The target was an N-acetyltransferase from Vibrio pectenicida.

Target sequence: MIIATHRTLLVPYNESLQSEFLMLNYCTMNRMQMDDYHTVSSAKPLFLRILHDPNIYALAVLDNHSRDYIGHVCIYHLDERPELGFLFDKAYWGQGIGSEVLKAFLPKALHDLNLHQVTTTVESNHIPSIRIVEKLGFKRLKDSAYPNPACLQYIFTSCEVEAAL

Starting minibinder sequence: QLLPGFDYIQHMVDTAPQVFPFLLREGIDPKIVAANEKEFNDRAAELSAKAKTPEENFEGRRELKKLLRKQIDQVLP

Predicted starting complex, target first:
Amino acid sequence: MIIATHRTLLVPYNESLQSEFLMLNYCTMNRMQMDDYHTVSSAKPLFLRILHDPNIYALAVLDNHSRDYIGHVCIYHLDERPELGFLFDKAYWGQGIGSEVLKAFLPKALHDLNLHQVTTTVESNHIPSIRIVEKLGFKRLKDSAYPNPACLQYIFTSCEVEAAL
Amino acid sequence: QLLPGFDYIQHMVDTAPQVFPFLLREGIDPKIVAANEKEFNDRAAELSAKAKTPEENFEGRRELKKLLRKQIDQVLP
């Protein structure tokens, strides 16, 4: 599935994007939310999972004009507790691109995957990620038994579920 | 909109060299990896010296990313 926004295209991964994905993960300052994907040694196994694991729904984010690879969005653990992850190239921060992408991705992904809720985890001191997820309508979970105290958990509920109440 | 005061070329220089140890770990010929690392560093120095504006600095980073992608694509299956 391809999703178009004003400035971006969200496209399925294929093998040709391996080098772009590896480079995105080499820039540790690009991290907004993904705890376990910080090292070069883990990025190649993760890319293979993105291609082959049915419990990961992931799209590559491209600049709509230049077609430069600028980021990654996903929902993982589809067979357990679905969790939103995203990672954007530092060169594209501060332009509202993260919010633009996630506003298009999240409703479409929840609809296509028949999901009513998704969680996400952000570092407690990473203000840009906190602002993005709160603007998207995620609500903070205070009673979560999350093992890492430096992180905050958030939950998003589908608008279709909220409207039915 | 560009991040104020952010050196895009230098950020790429600071973080991209982690690619080269990864390529060695994948079994790529050390002479090829060393040549690629030298090429990357030489190009980064050239682009950094040329960049007069934040926009030129951002474009320099894009050129380095393209070079690094080409280097990875040439050696990984």

All structures and outcomes described here were computed predictions, and none was tested by experiment.

## Mutant 1: Q1Y and H11Y

With Q1Y in its N-terminal loop and H11Y in helix 1, the binder scored below the starting design, which remained the baseline. Tyr1 rested against target Gln95 but lost the backbone hydrogen bond that Gln1 had made to it. Tyr11 kept the contact with target Lys90 and added a hydrogen bond to Asn30. Other contacts also appeared along helix 1, so the interface offered no clear reason for the decline.

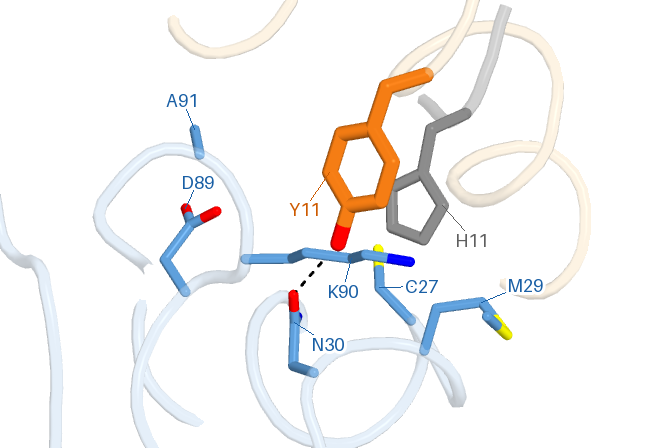
H11Y is shown with the old side chain in gray, the new one in orange, and target residues including Asn30 and Lys90 in blue. Here and below, any dashes link polar atoms that lie close in one sampled model; the text goes by what most predictions agree on, which may be fewer bonds.

## Mutant 2: L3S, Q18K, F22M and K65R

Predicted affinity increased when L3S, Q18K, F22M and K65R were combined. In helix 1, Lys18 lay against target Tyr26, which Gln18 had only grazed, while Met22 retained contact with Tyr26 but not Leu22. In helix 3, Arg65 preserved the lysine's salt bridge to target Glu20 and its packing against Met23, but lost its links to Asp89 and Tyr69. Ser3, in the loop, hardly reached the target. No single edit could be credited, and all four entered the new baseline.

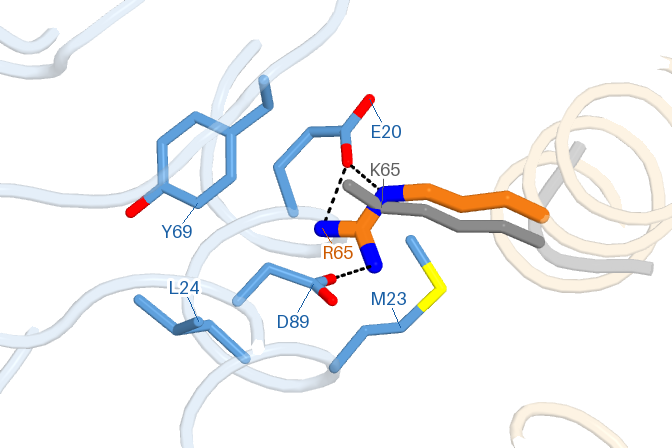
K65R is shown with target Glu20, Met23, Tyr69 and Asp89.

## Mutant 3: R61F

The modelled interface improved greatly with R61F in helix 3. Arg61 had formed a salt bridge with target Asp89 and touched Ala91, whereas Phe61 packed against both Ala91 and Tyr92. A methyl group and an aromatic ring offer a largely nonpolar surface, which probably suited phenylalanine better than a charged side chain. Target Asp89 also found another partner in binder His11, although some contacts elsewhere were lost. R61F was carried forward.

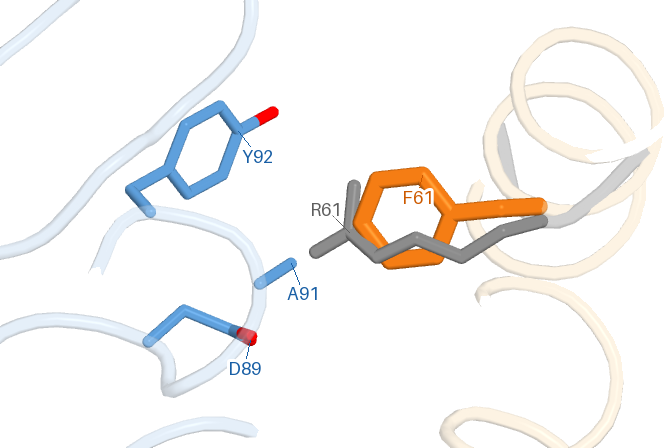
R61F is shown beside target Asp89, Ala91 and Tyr92.

## Mutant 4: D14L, R62L, R65Q and D73L

The mutant carrying D14L, R62L, R65Q and D73L scored far below the baseline and was discarded. It could not be placed reliably on the target. Binder Asp14 had made little contact, but in helix 3 Arg62 had paired with target Asp68, Arg65 with Glu20 and Asp89, and Asp73 with Ser19. Removing so many complementary polar groups plausibly caused the decline, though their individual shares were unknown.

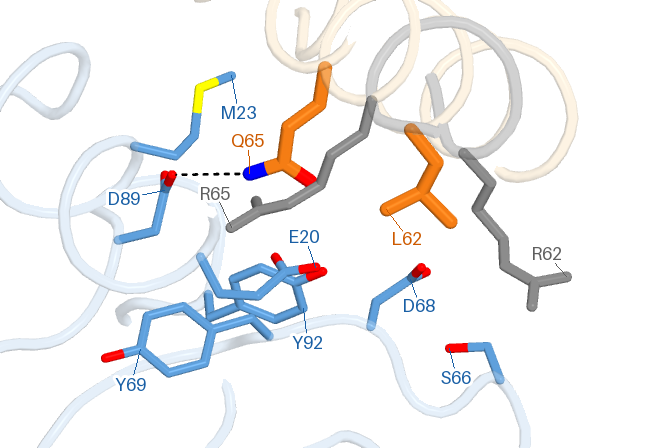
R65Q and R62L are shown with target residues including Glu20, Asp68 and Asp89.

## Mutant 5: F6Y

The loop edit F6Y was expected to reduce affinity and was not kept. Phe6 had lain against target Lys90 and Ala91, but Tyr6 retained only Ala91. The added hydroxyl may have shifted the ring away from the lysine, a loss apparently not offset by a new contact between binder Met22 and target Val40.

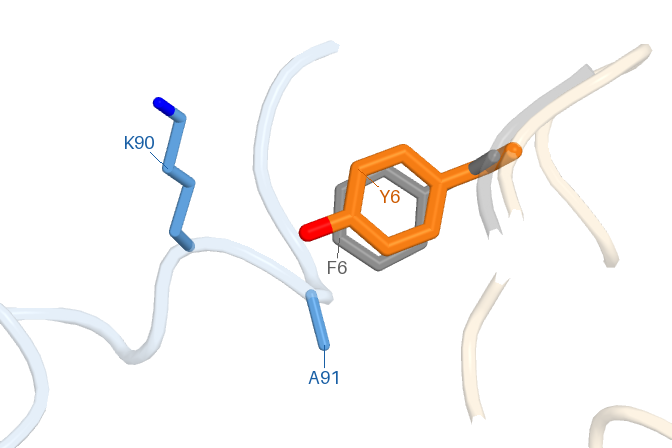
F6Y is shown next to target Lys90 and Ala91.

## Mutant 6: Y8M and K18Y

Together, Y8M and K18Y in helix 1 sharply decreased predicted affinity, and the baseline stood. Met8 scarcely reached target Ala91, against which Tyr8 had packed. Tyr18 met target Asn30 instead of the lysine's partners, Tyr26 and Cys27. Both edits gave up existing packing, so either could have been responsible.

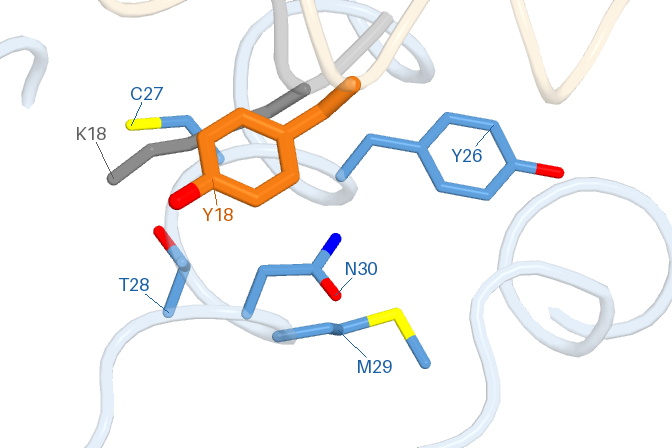
K18Y is shown along the target segment from Tyr26 to Asn30.

## Mutant 7: T15N, R62E, R65E and L68F

The modelled interface deteriorated severely with T15N, R62E, R65E and L68F, and none was retained. No dependable binding arrangement emerged. The two charge reversals put glutamates where arginines had paired with target Asp68, Glu20 and Asp89, suggesting electrostatic repulsion. The other edits may also have disturbed the packing of binder Thr15 against target Cys27 and of binder Leu68 against target Met23.

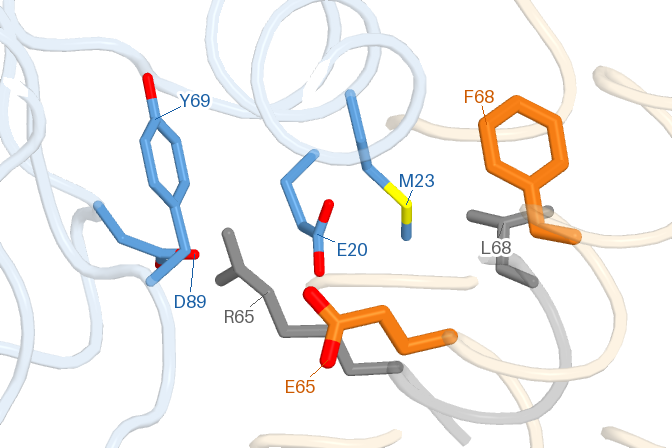
R65E and L68F are shown with target Glu20, Met23, Tyr69 and Asp89.

## Mutant 8: K18T and R65I

Pairing K18T with R65I gave a mutant that scored far below the baseline and was set aside. Ile65 still touched target Met23 but could not replace the salt bridges to Glu20 and Asp89. The short Thr18 only brushed target Tyr26 and Cys27, where Lys18 had packed. Lost charge pairing and lost reach may both have contributed.

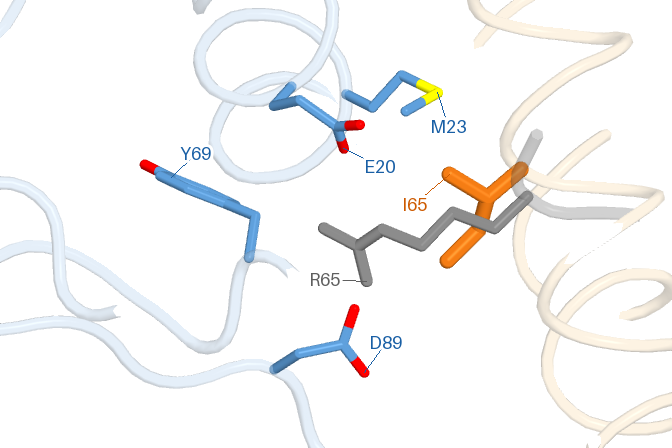
R65I is shown among target Glu20, Met23, Tyr69 and Asp89.

## Mutant 9: R65E

On its own, R65E decreased predicted affinity and was rejected. Glu65 maintained the contact with target Met23 but lost the salt bridges to Glu20 and Asp89, which supported a preference for positive charge here. The decline was smaller than in mutant 7, implying that the other edits in that combination had added to the damage.

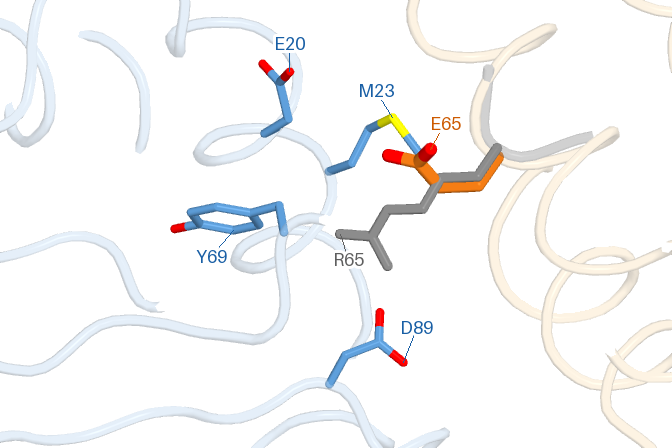
R65E is shown near target Glu20, Met23 and Asp89.

## Mutant 10: S3I, V19P, F61M and D73E

The combination of S3I, V19P, F61M and D73E was expected to reduce affinity greatly and was dropped. Its position on the target was uncertain. In the baseline, Ser3 and Asp73 had hydrogen-bonded to target Gln95 and Ser19, respectively, while Val19 had touched target Met23 and Phe61 had covered Ala91 and Tyr92. Proline lacks the backbone amide hydrogen used in helical bonding, so Pro19 may have distorted helix 1, but its effect was not isolated.

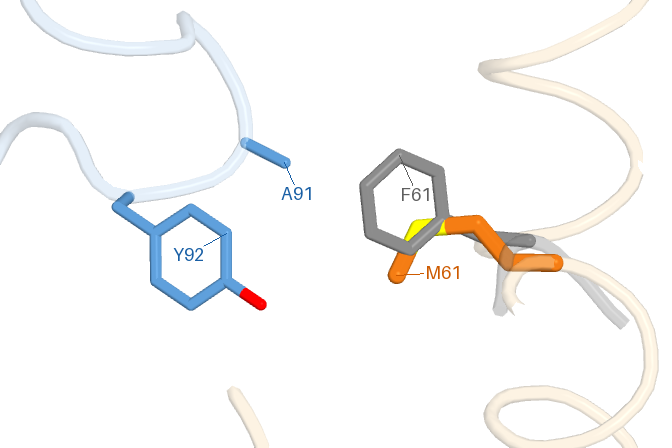
F61M is shown beside target Ala91 and Tyr92.

## Mutant 11: K18Q and I72F

With K18Q, a return to the starting residue, and I72F in helix 3, the modelled interface improved. Gln18 kept the contact with target Cys27, left Tyr26, and formed hydrogen bonds to the backbone and side chain of Thr28. Phe72 spanned target Met23 and Tyr26, whereas Ile72 had touched Ser19 and Met23. The edits may have been complementary, with the aromatic ring taking up the tyrosine that the lysine had released. Both joined the baseline.

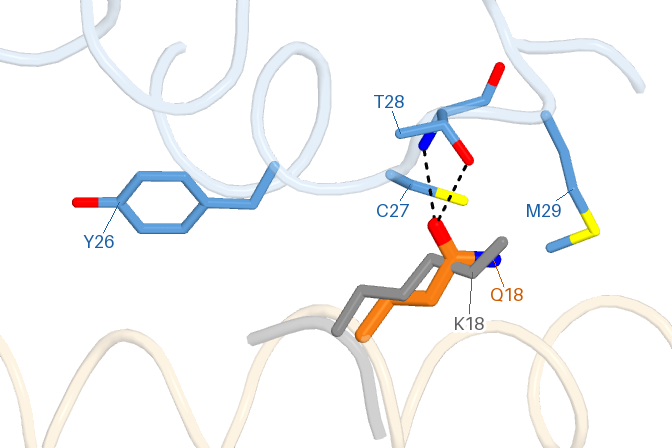
K18Q is shown with target Tyr26, Cys27, Thr28 and Met29.

## Mutant 12: D14P

Predicted affinity decreased steeply with D14P, so the aspartate stayed. Asp14 had rested against target Met29, while Pro14 made no persistent contact. Binder Phe72, on another helix, also lost its hold on target Tyr26. This distant change suggested that proline had disturbed helix 1 and altered how the binder sat.

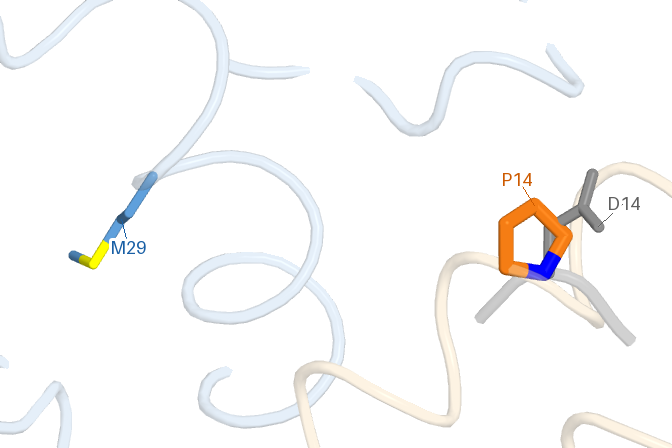
D14P is shown next to target Met29.

## Mutant 13: F61V

The F61V mutant scored far below the baseline and was not adopted. Phe61 had packed against target Ala91 and Tyr92, but with valine no reliable complex was obtained. Hydrophobicity alone thus seemed insufficient. Valine was probably too short to cover this patch, and its branching near the backbone is also less suited to a helix.

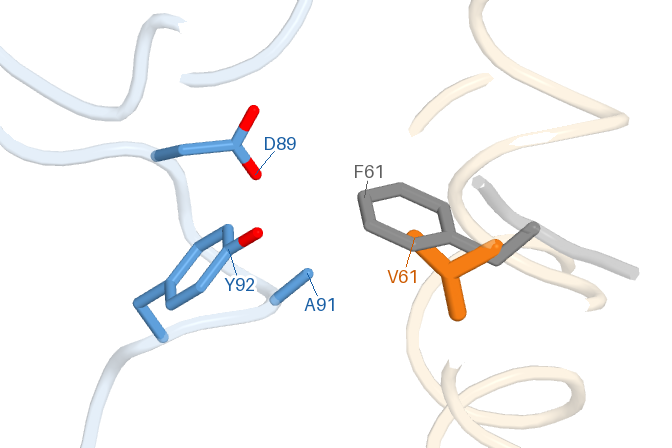
F61V is shown with target Asp89, Ala91 and Tyr92.

## Mutant 14: D73E

D73E left predicted affinity essentially unchanged, and the baseline kept Asp73. The longer glutamate lost the aspartate's hydrogen bonds to target Ser19, but binder Arg69 formed one to that serine instead. Such compensation by a neighbor could explain why the edit was tolerated.

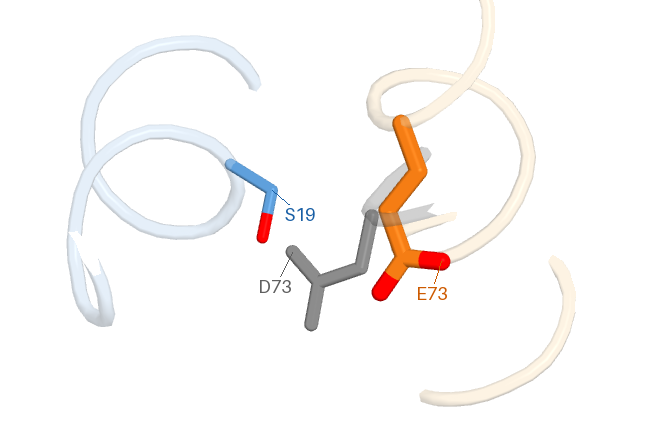
D73E is shown beside target Ser19.

## Mutant 15: Y8V

Y8V caused the modelled interface to deteriorate markedly, and the tyrosine was retained. Val8 still touched target Ala91, but other binder residues lost contacts: Phe6 with target Ala91, His11 with Asp89, and Gln18 with Cys27. New contacts, including one between binder His11 and target Lys90, apparently did not compensate. The large ring of Tyr8 may have helped position its neighbors, an interpretation also consistent with mutant 6.

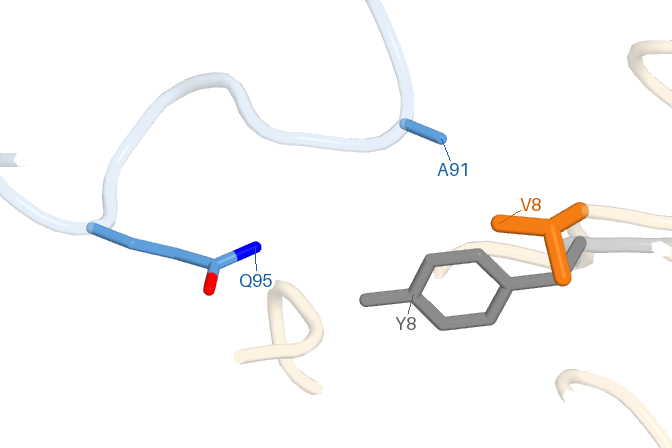
Y8V is shown with target Ala91 and Gln95.

## Mutant 16: F72H

F72H was expected to reduce affinity and was not carried forward. His72 hydrogen-bonded to target Ser19 and Tyr26 and lay against Ser19, Leu22 and Met23, but lacked the phenylalanine's packing against Tyr26. Binder Gln18 also lost its hydrogen bonds to target Thr28. A polar ring must shed water to enter an interface, and the new bonds may not have repaid that cost.

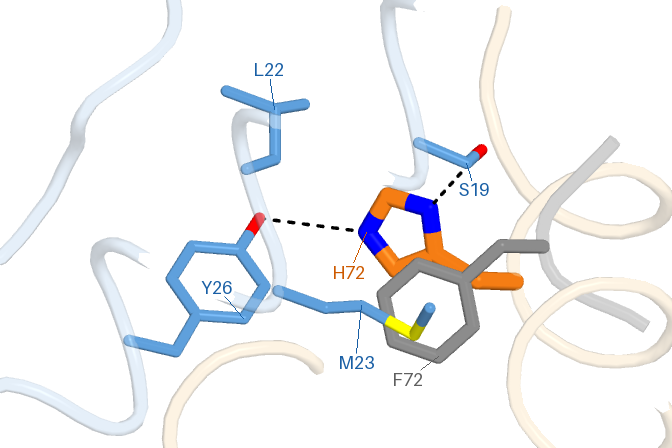
F72H is shown among target Ser19, Leu22, Met23 and Tyr26.

## The resulting design

Mutant 11 was the best design overall and scored far above the start, from which it differed by L3S, F22M, R61F, K65R and I72F.

Final sequence: QLSPGFDYIQHMVDTAPQVFPMLLREGIDPKIVAANEKEFNDRAAELSAKAKTPEENFEGFRELRKLLRKQFDQVLP

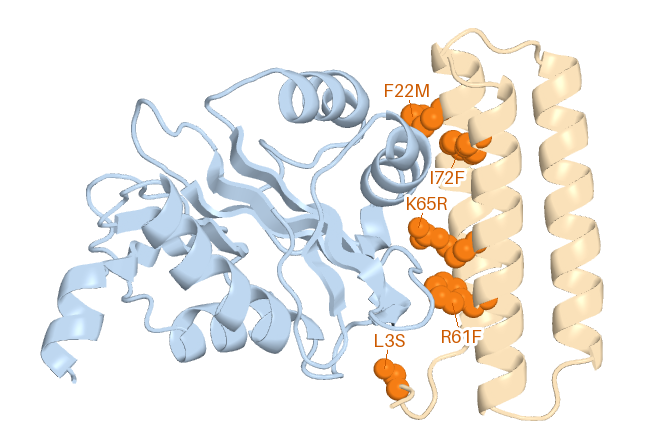
The final complex is shown with the target in pale blue, the binder in pale orange, and side chains that differ from the start as orange spheres.

## What the predictions favored

The predictions favored aromatic binder residues at two target patches. Phe61 covered target Ala91 and Tyr92, with Phe6 and Tyr8 also gathered around Ala91, and single edits supported each of these three choices. At target Met23 and Tyr26, phenylalanine was preferred to histidine at binder position 72, with Val19, Met22 and Leu68 supplying further nonpolar packing.

The target's acidic residues were best met by positive charge on helix 3: Arg62 paired with target Asp68, Arg65 with Glu20 and Asp89, and Arg69 with Glu20. Of these, only position 65 was tested alone. Polar binder residues added hydrogen bonds, from Ser3 to target Gln95, His11 to Asp89, Gln18 to Thr28 and Asp73 to Ser19, although position 73 also accepted glutamate.

The predictions disfavored valine in place of the rings at binder positions 8 and 61, more polar rings at 6 and 72, negative charge at 65, and proline within helix 1. An added hydrogen bond did not by itself signal higher predicted affinity, and had to be weighed against the contacts lost elsewhere.